Q: The target is antibiotic biosynthesis monooxygenase: MHAVIVSFTPQQGCADRLEALLLRQASDSLEKERHCQRFDVVRLRNENTFVLYELYRDEDAFRWHLETDHFHAFDQKSAPLVAEKKVLQGDLRQA

The starting nanobody, numbered sequentially along its chain, is: QVQLQESGGGLVQPGGSLRLSCAASGTTSNTYIHGWYRQAPGKERELVASIRFSGGLKYAESVEGRFTISRDNVKNTLYLQMNSLKPEDTAMYYCRDPIYGSWGQGTQVTVSS

Predicted complex (target, then binder):
């Protein structure tokens, strides 16, 4: 399975708004994407950071995710709320 | 990560045309440059046009019929053809890769008589 690990650092004062958008995106992806197997949203303690753990059937399923209307809506609304985004991609070896 | 470079901006009279380019480089081959954004002074950055891998197109209402987005997947380059330019189109234009959250440095478009 294709794993995507994302960290978001919100802009100052934007954490709650970014969280709402992240939770909406997680819900939309799990509901509307047949090949989105997992979409976890973690808000780190005592750090201004969210970590996402996303699982897709394969790289094509992730590319499909990037084509959805809900992803584009999320990206457009969240871009001004994010100070830093980091993305790691890999293969799930053991669940 | 991905580095984005915009070019093709400049000063043009109303009714003129410009063609913007956005090239991606960096350590990844899986870049997804999907859209052009613009930011006028004192305003928020707004989506101007986007193109999906599937070829799906979206335009801001204010530019529809005047602007054309396209992508060369071999060169990993995004284009924006801007025709019938108006003073309201004056802004800094940016491209974006939403996978990595990357923006370019921007290219200035100024439309004035």
């Amino acid at each position: 399975m294709h794993a995507v690990i994302v960290s978001f650092t919100p802009q100052q004062g934007c954490a709650d708004r970014l969280e709402a958008l992240l939770l909406r995106q997680a819900s939309d992806s799990l509901e509307k994407e047949r090949h989105c197997q997992r979409f976890d949203v973690v808000r780190l303690r005592n750090e201004n950071t969210f970590v996402l753990y996303e699982l897709y059937r394969d790289e094509d399923a992730f590319r499909w995710h990037l084509e959805t209307d809900h992803f584009h809506a999320f990206d457009q609304k969240s871009a001004p709320l994010v100070a830093e985004k980091k993305v790691l991609q890999g293969d799930l070896r053991q669940a | 990560q991905v580095q984005l470079q915009e070019s093709g901006g400049g000063l043009v009279q109303p009714g003129g045309s410009l063609r913007l380019s956005c090239a991606a480089s960096g350590t990844t081959s899986n870049t997804y440059i999907h859209g052009w954004y613009r930011q006028a002074p004192g305003k928020e950055r707004e989506l101007v046009a986007s193109i999906r891998f599937s070829g799906g197109l979206k335009y801001a209402e204010s530019v529809e019929g005047r602007f054309t987005i396209s992508r060369d997947n071999v060169k990993n380059t995004l284009y924006l053809q801007m025709n019938s330019l108006k003073p309201e189109d004056t802004a800094m234009y940016y491209c974006r890769d939403p996978i990595y959250g990357s923006w370019g440095q921007g290219t200035q478009v100024t439309v004035s008589s």

A: All structures and binding effects here are computed rather than measured, so they may be mistaken.

Q: How does the binder mutant S54R rate: better, worse or a tie?

A: A predicted tie, so the parent sequence stays. In CDR2, S54 hydrogen-bonds to target E67 through both side chain and backbone. Arginine keeps the backbone bond and trades the other for packing against target W64 and E67, apparently an even exchange.

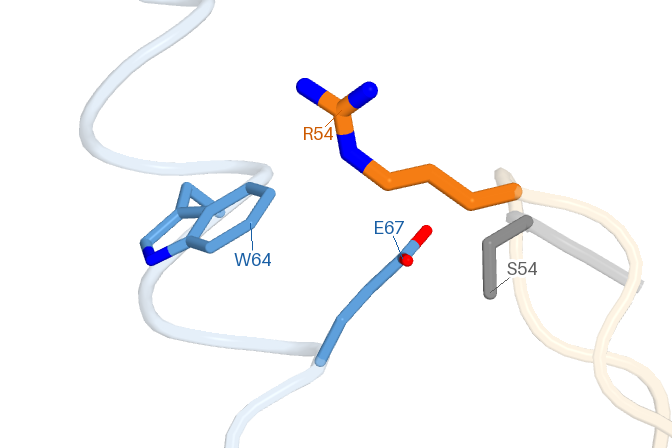
S54R beside target W64 and E67, with the old side chain gray, the new one orange and target residues blue. Each close-up shows one of several predicted models, with close polar atoms joined by dashes; the text goes by what most predictions agree on, which may be fewer bonds.

Q: Does P98S weaken or strengthen binding?

A: It greatly strengthens predicted binding and joins the parent sequence. Serine keeps this CDR3 position's contact with target F71 and backbone bond to K85, and adds a hydrogen bond to D75 that proline's ring cannot offer. Binder Y32 also gains contacts with target E67, F71 and H72, so the benefit may extend beyond the new hydroxyl.

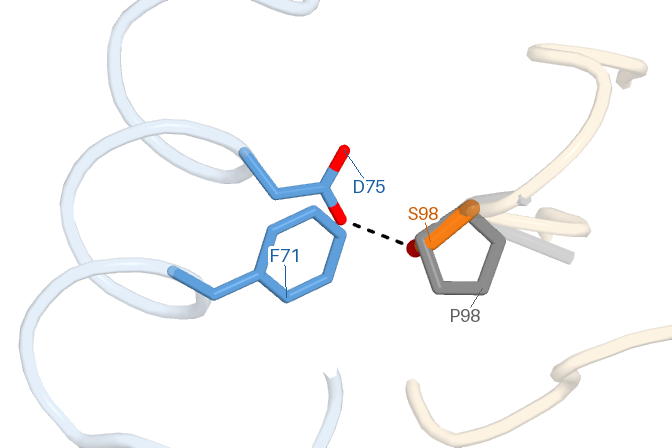
P98S with target F71 and D75.

Q: Tell me what I99L does to affinity.

A: It raises predicted affinity and is carried forward. Both CDR3 residues rest against target F62 and bond to K85 through the backbone, while leucine gives up the contact with L66. Its shape may suit this hydrophobic patch better, but the contacts don't explain the gain.

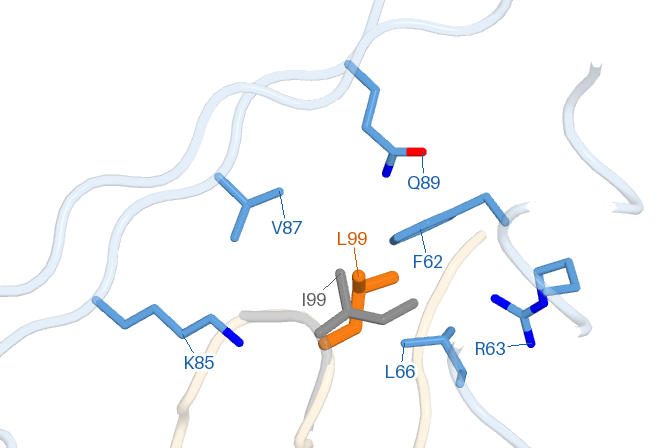
I99L among target F62, R63, L66, K85, V87 and Q89.

Q: Would Y32K, L99G and G101E together make a stronger or weaker candidate?

A: Much weaker, the prediction suggests, and the mutant cannot be placed reliably. In the parent sequence, Y32 of CDR1 lies against target L66, E67, F71 and H72, L99 meets target F62, and G101 only grazes target K85. Stripping out bulky packing groups is a plausible cause, though no single change can be blamed.

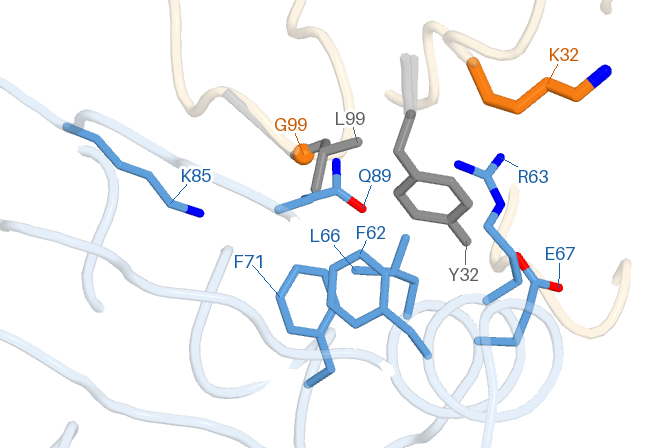
Y32K and L99G laid onto the parent's pose, with target F62, R63, L66, E67, F71, K85 and Q89.

Q: Is combining Y32L, S98A and L99I harmful or helpful to the complex?

A: Very harmful, as modelled. L32 touches target R63 and L66 but lacks tyrosine's hydrogen bonds, and A98 loses the bonds to target D75 and K85. I99 touches more of the hydrophobic patch, yet reverses an earlier gain. The lost polar contacts probably contribute.

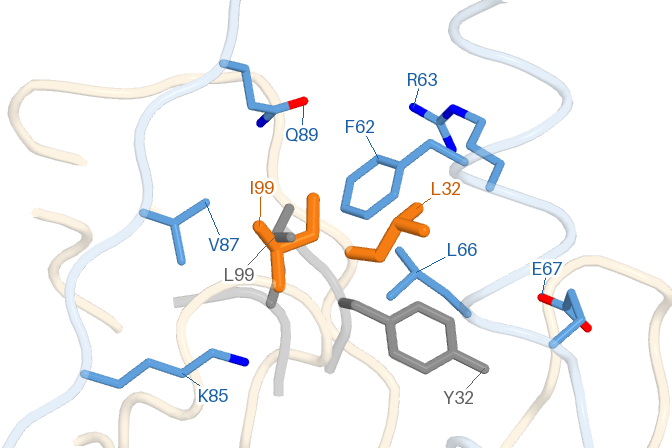
L99I and Y32L with target F62, R63, L66, E67, K85, V87 and Q89.

Q: Better, worse or a tie for F53G, L99D and Y100F together?

A: Far worse in the prediction, with no dependable bound arrangement. In the parent sequence, F53 bonds through its backbone to target E67, while L99 and Y100 cover target F62 and V87. Putting aspartate's charge on that oily surface is a likely problem, but it isn't isolated here.

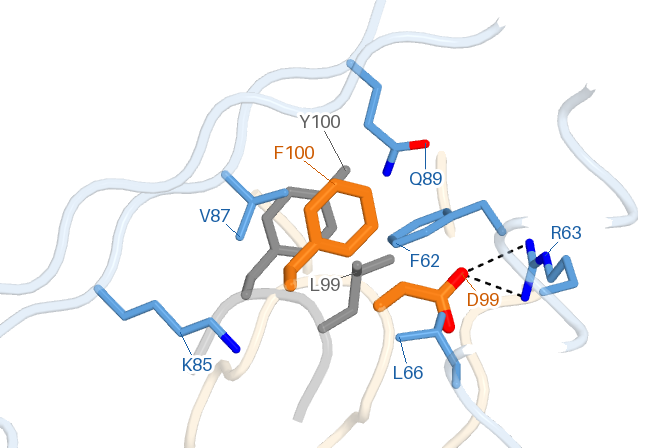
L99D and Y100F with target F62, R63, L66, K85, V87 and Q89.

Q: Does F53G alone weaken or strengthen binding?

A: It weakens predicted binding. The backbone bond to target E67 survives, but the neighbouring binder S54 loses its hold on that glutamate. Glycine may leave CDR2 too flexible to keep S54 aligned.

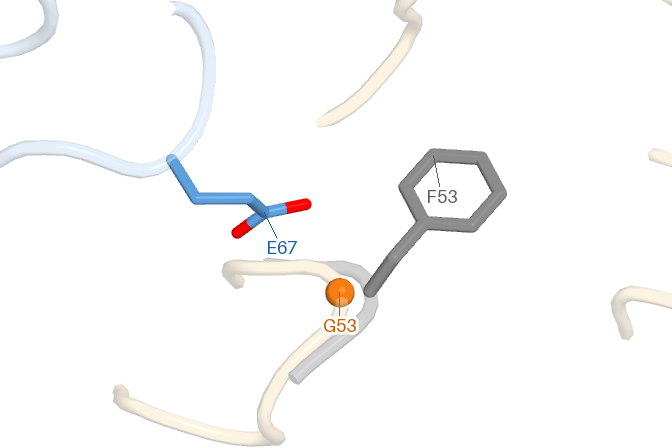
F53G beside target E67.

Q: What does S98A by itself do to affinity?

A: It lowers computed affinity. Alanine preserves the contacts with target F71 and K85 but has no hydroxyl for D75, which suggests that bond is useful in this parent sequence. Binder T31 also loses its backbone bond to target R63.

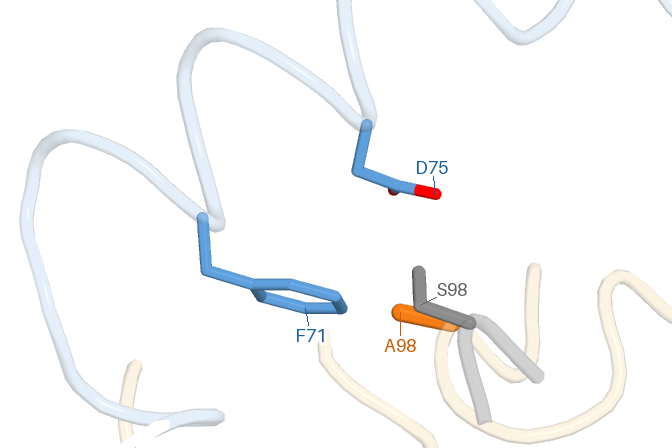
S98A with target F71 and D75.

Q: Would S98H be a stronger or weaker candidate?

A: It is expected to be much weaker. Histidine still bonds to target D75 and K85 and touches F71. However, binder Y32 loses its packing on target F71 and its bond to the L66 backbone, so the larger ring may be crowding CDR1.

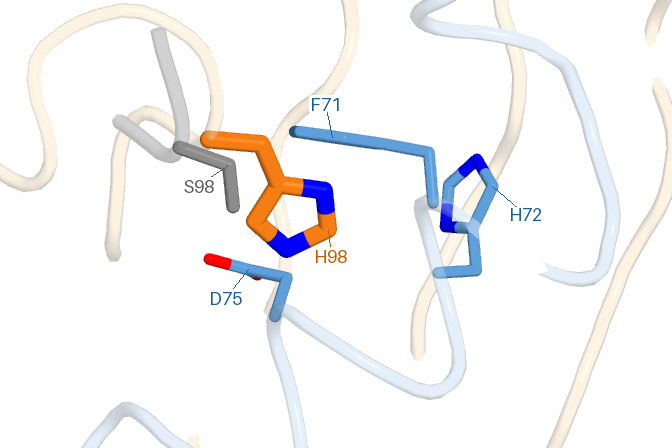
S98H with target F71, H72 and D75.

Q: Is R96E harmful or helpful?

A: Very harmful by prediction, leaving no trustworthy pose. R96 in CDR3 forms a salt bridge with target D75 and leans on A79. Glutamate would face that helix's aspartate with another negative charge, probably turning attraction into repulsion.

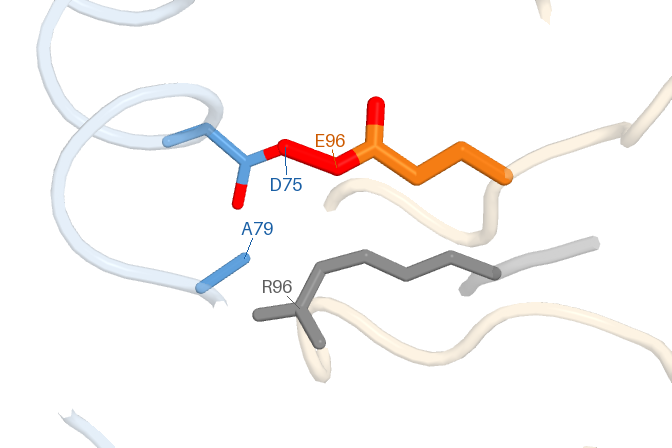
R96E with target D75 and A79.

Q: How would you tag R52N: better, worse or a tie?

A: Far worse, as computed, and its placement is uncertain. R52 in CDR2 pairs with target D69, bonds to the E67 backbone and lies against H72. Asparagine is neutral and presumably too short to span those partners.

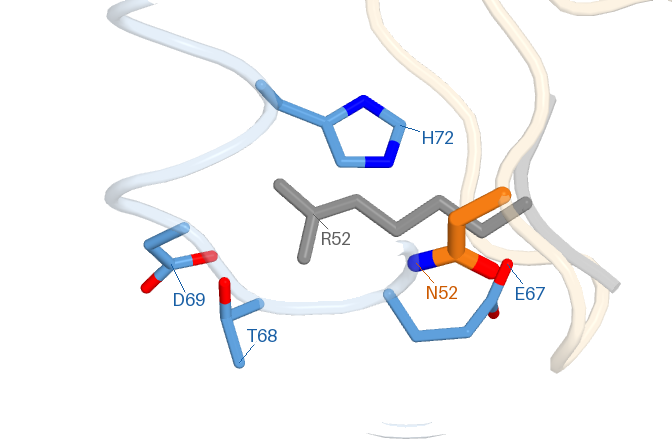
R52N laid onto the parent's pose, with target E67, T68, D69 and H72.

Q: Do F53L, K58R and S98Y together weaken or strengthen binding?

A: They sharply weaken modelled binding. L53 keeps the backbone bond to target E67, but R58 in CDR2 only brushes target Q76, where lysine makes a hydrogen bond. Y98 gives up target D75 and reaches L66, E67 and H72, while binder Y32 loses its bonds to target L66 and E67. The tyrosines may compete for space, though the effects can't be separated.

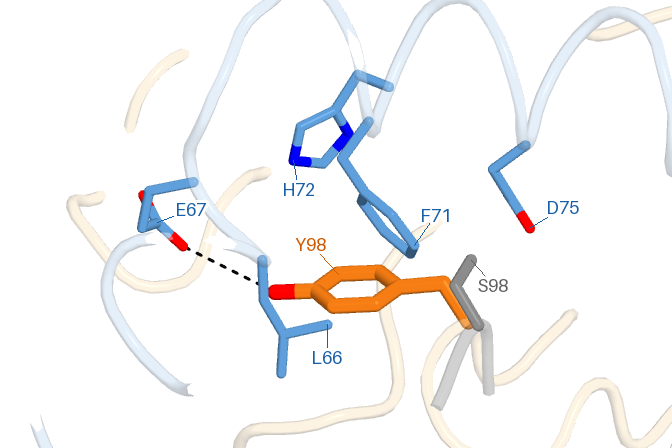
S98Y among target L66, E67, F71, H72 and D75.

Q: Tell me how F53A affects affinity.

A: It lowers predicted affinity. The backbone bond to target E67 again remains, but binder T31 and Y32 lose contacts with target R63, L66 and F71. Taken with F53G, this suggests the phenyl ring supports the surrounding loops.

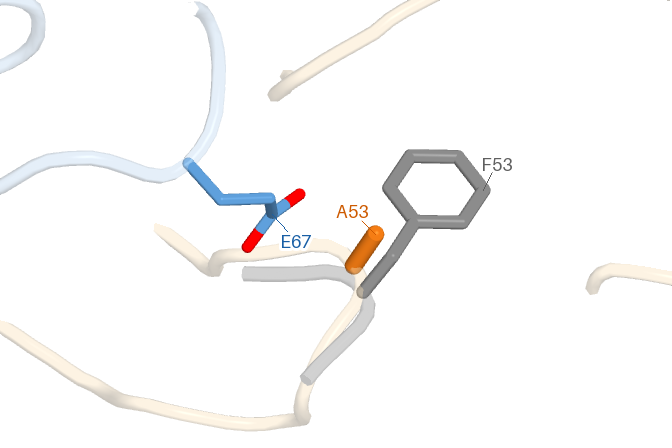
F53A beside target E67.

Q: Would Y32F make a stronger or weaker candidate?

A: Weaker, it seems from the prediction. Only a hydroxyl is removed, yet F32 holds no lasting contact, whereas tyrosine hydrogen-bonds to target L66, E67 and H72 and touches F71. The hydroxyl may fix the ring in place. Binder I33 picks up target L66 and F71, evidently without making up the loss.

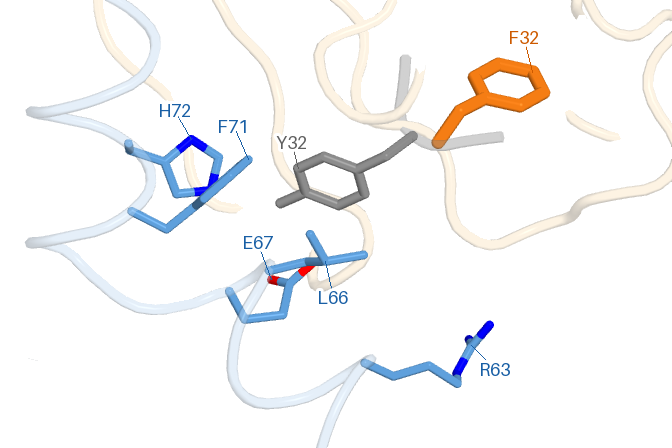
Y32F with target R63, L66, E67, F71 and H72.

Q: Are I33G, H34F and G56K together harmful or helpful?

A: Helpful, as modelled, and this mutant becomes the parent sequence. In CDR2, K56 forms a salt bridge with target D69 where glycine has no stable contact. In CDR1, position 33 stays off the target, and F34 loses histidine's contacts with target H72 and D75.

Elsewhere, binder E44 pairs with target R17, S50 bonds to target Q76 and L99 reaches target L66, while binder T31 and Y32 lose hydrogen bonds. Extra positive charge near an aspartate is an appealing explanation, but the credit belongs to the whole set.

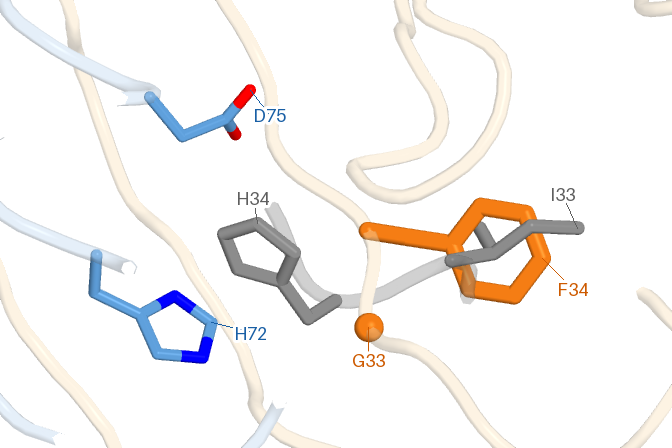
H34F and I33G with target H72 and D75.

Q: Is S50D better, worse or a tie?

A: Worse, by prediction. Serine's hydrogen bond from CDR2 to target Q76 disappears, and aspartate only skims H72 and Q76. A small neutral hydroxyl seems to fit here better than a carboxylate, which is costly to take out of water.

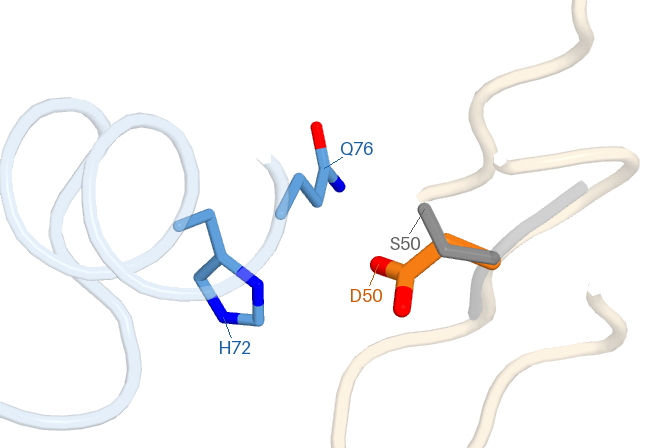
S50D with target H72 and Q76.

Q: Does K58D weaken or strengthen binding?

A: Neither; predicted binding is about steady, and the parent sequence keeps lysine. Aspartate hydrogen-bonds to target H72 in place of Q76, and binder S50 also lets go of target Q76. The new bond may offset those losses.

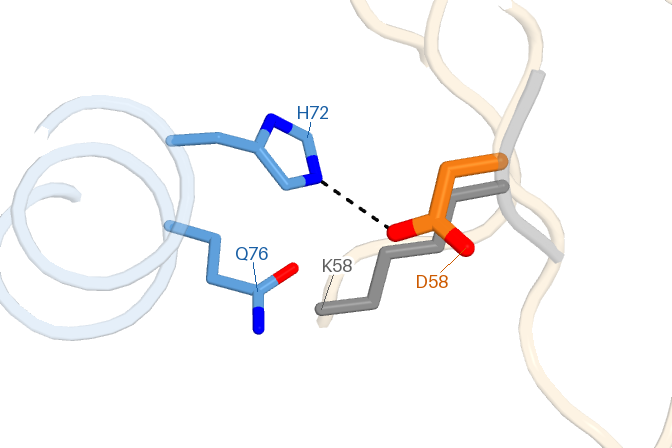
K58D with target H72 and Q76.

Q: What does R52K do to affinity?

A: It lowers computed affinity steeply. Lysine keeps arginine's partners, target E67, D69 and H72, but binder K56 loses its salt bridge, S50 its bond to target Q76 and L99 its contact with target L66. Charge alone seems insufficient, and arginine's broad, flat tip may help orient the whole binder.

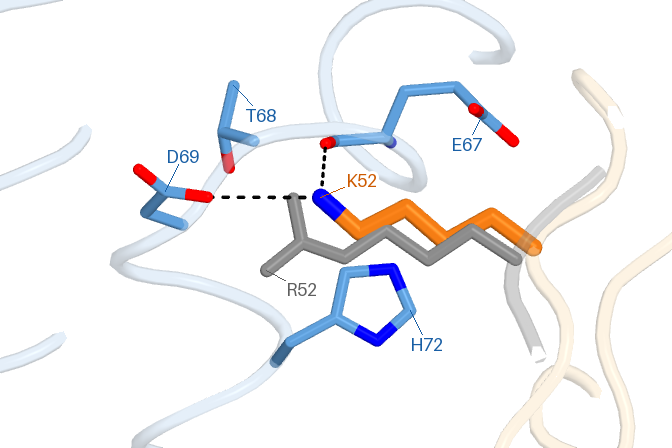
R52K with target E67, T68, D69 and H72.

Q: Would S54Y be a stronger or weaker candidate?

A: Much weaker, as predicted. Tyrosine keeps the backbone bond to target E67 and swaps serine's side-chain bond for packing on R63 and E67, while binder S98 regains bonds to target D75 and K85. Arginine makes a similar swap harmlessly in the starting sequence, so the lost bond is not explanation enough. The rigid ring or the altered parent sequence may matter.

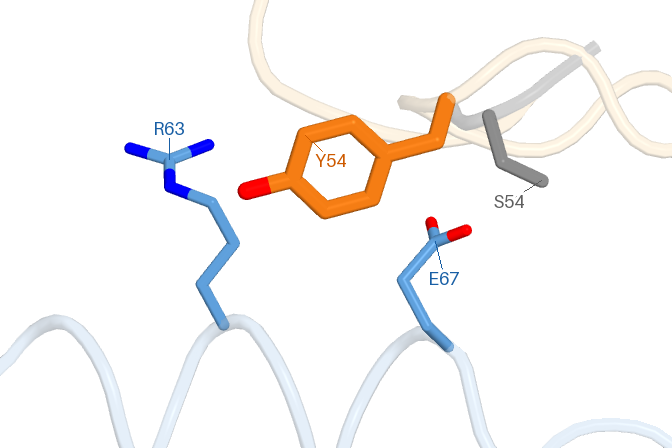
S54Y with target R63 and E67.

Q: Which design comes out best overall?

A: The one carrying I33G, H34F, G56K, P98S and I99L, predicted to bind far better than the start: QVQLQESGGGLVQPGGSLRLSCAASGTTSNTYGFGWYRQAPGKERELVASIRFSGKLKYAESVEGRFTISRDNVKNTLYLQMNSLKPEDTAMYYCRDSLYGSWGQGTQVTVSS

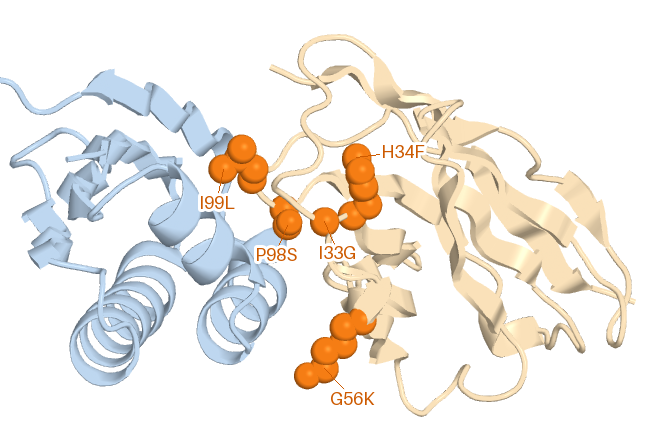
The final complex, with the target pale blue, the binder pale orange and side chains that differ from the start as orange spheres.

Q: What does this target want from a binder?

A: The predictions favor positive charge facing its acidic helices, above all binder R52 against target D69 and R96 against target D75. Binder K56 also pairs with target D69, though its support comes only alongside I33G and H34F. They favor serine at binder 50 and 54, bonding to target Q76 and E67, and leucine at 99 on target F62 and L66, with binder Y100 covering target V87.

Serine is also preferred at binder 98, tyrosine at 32 and phenylalanine at 53, although those comparisons come from earlier parent sequences, and S98 and Y32 are not among the final design's steady contacts. Binder 58 tolerates a charge reversal.

The predictions disfavor replacing either key arginine, even with lysine at 52. They also argue against acidic side chains at binder 50 or 96, rings at 54 or 98, and cutting 53 down to alanine or glycine.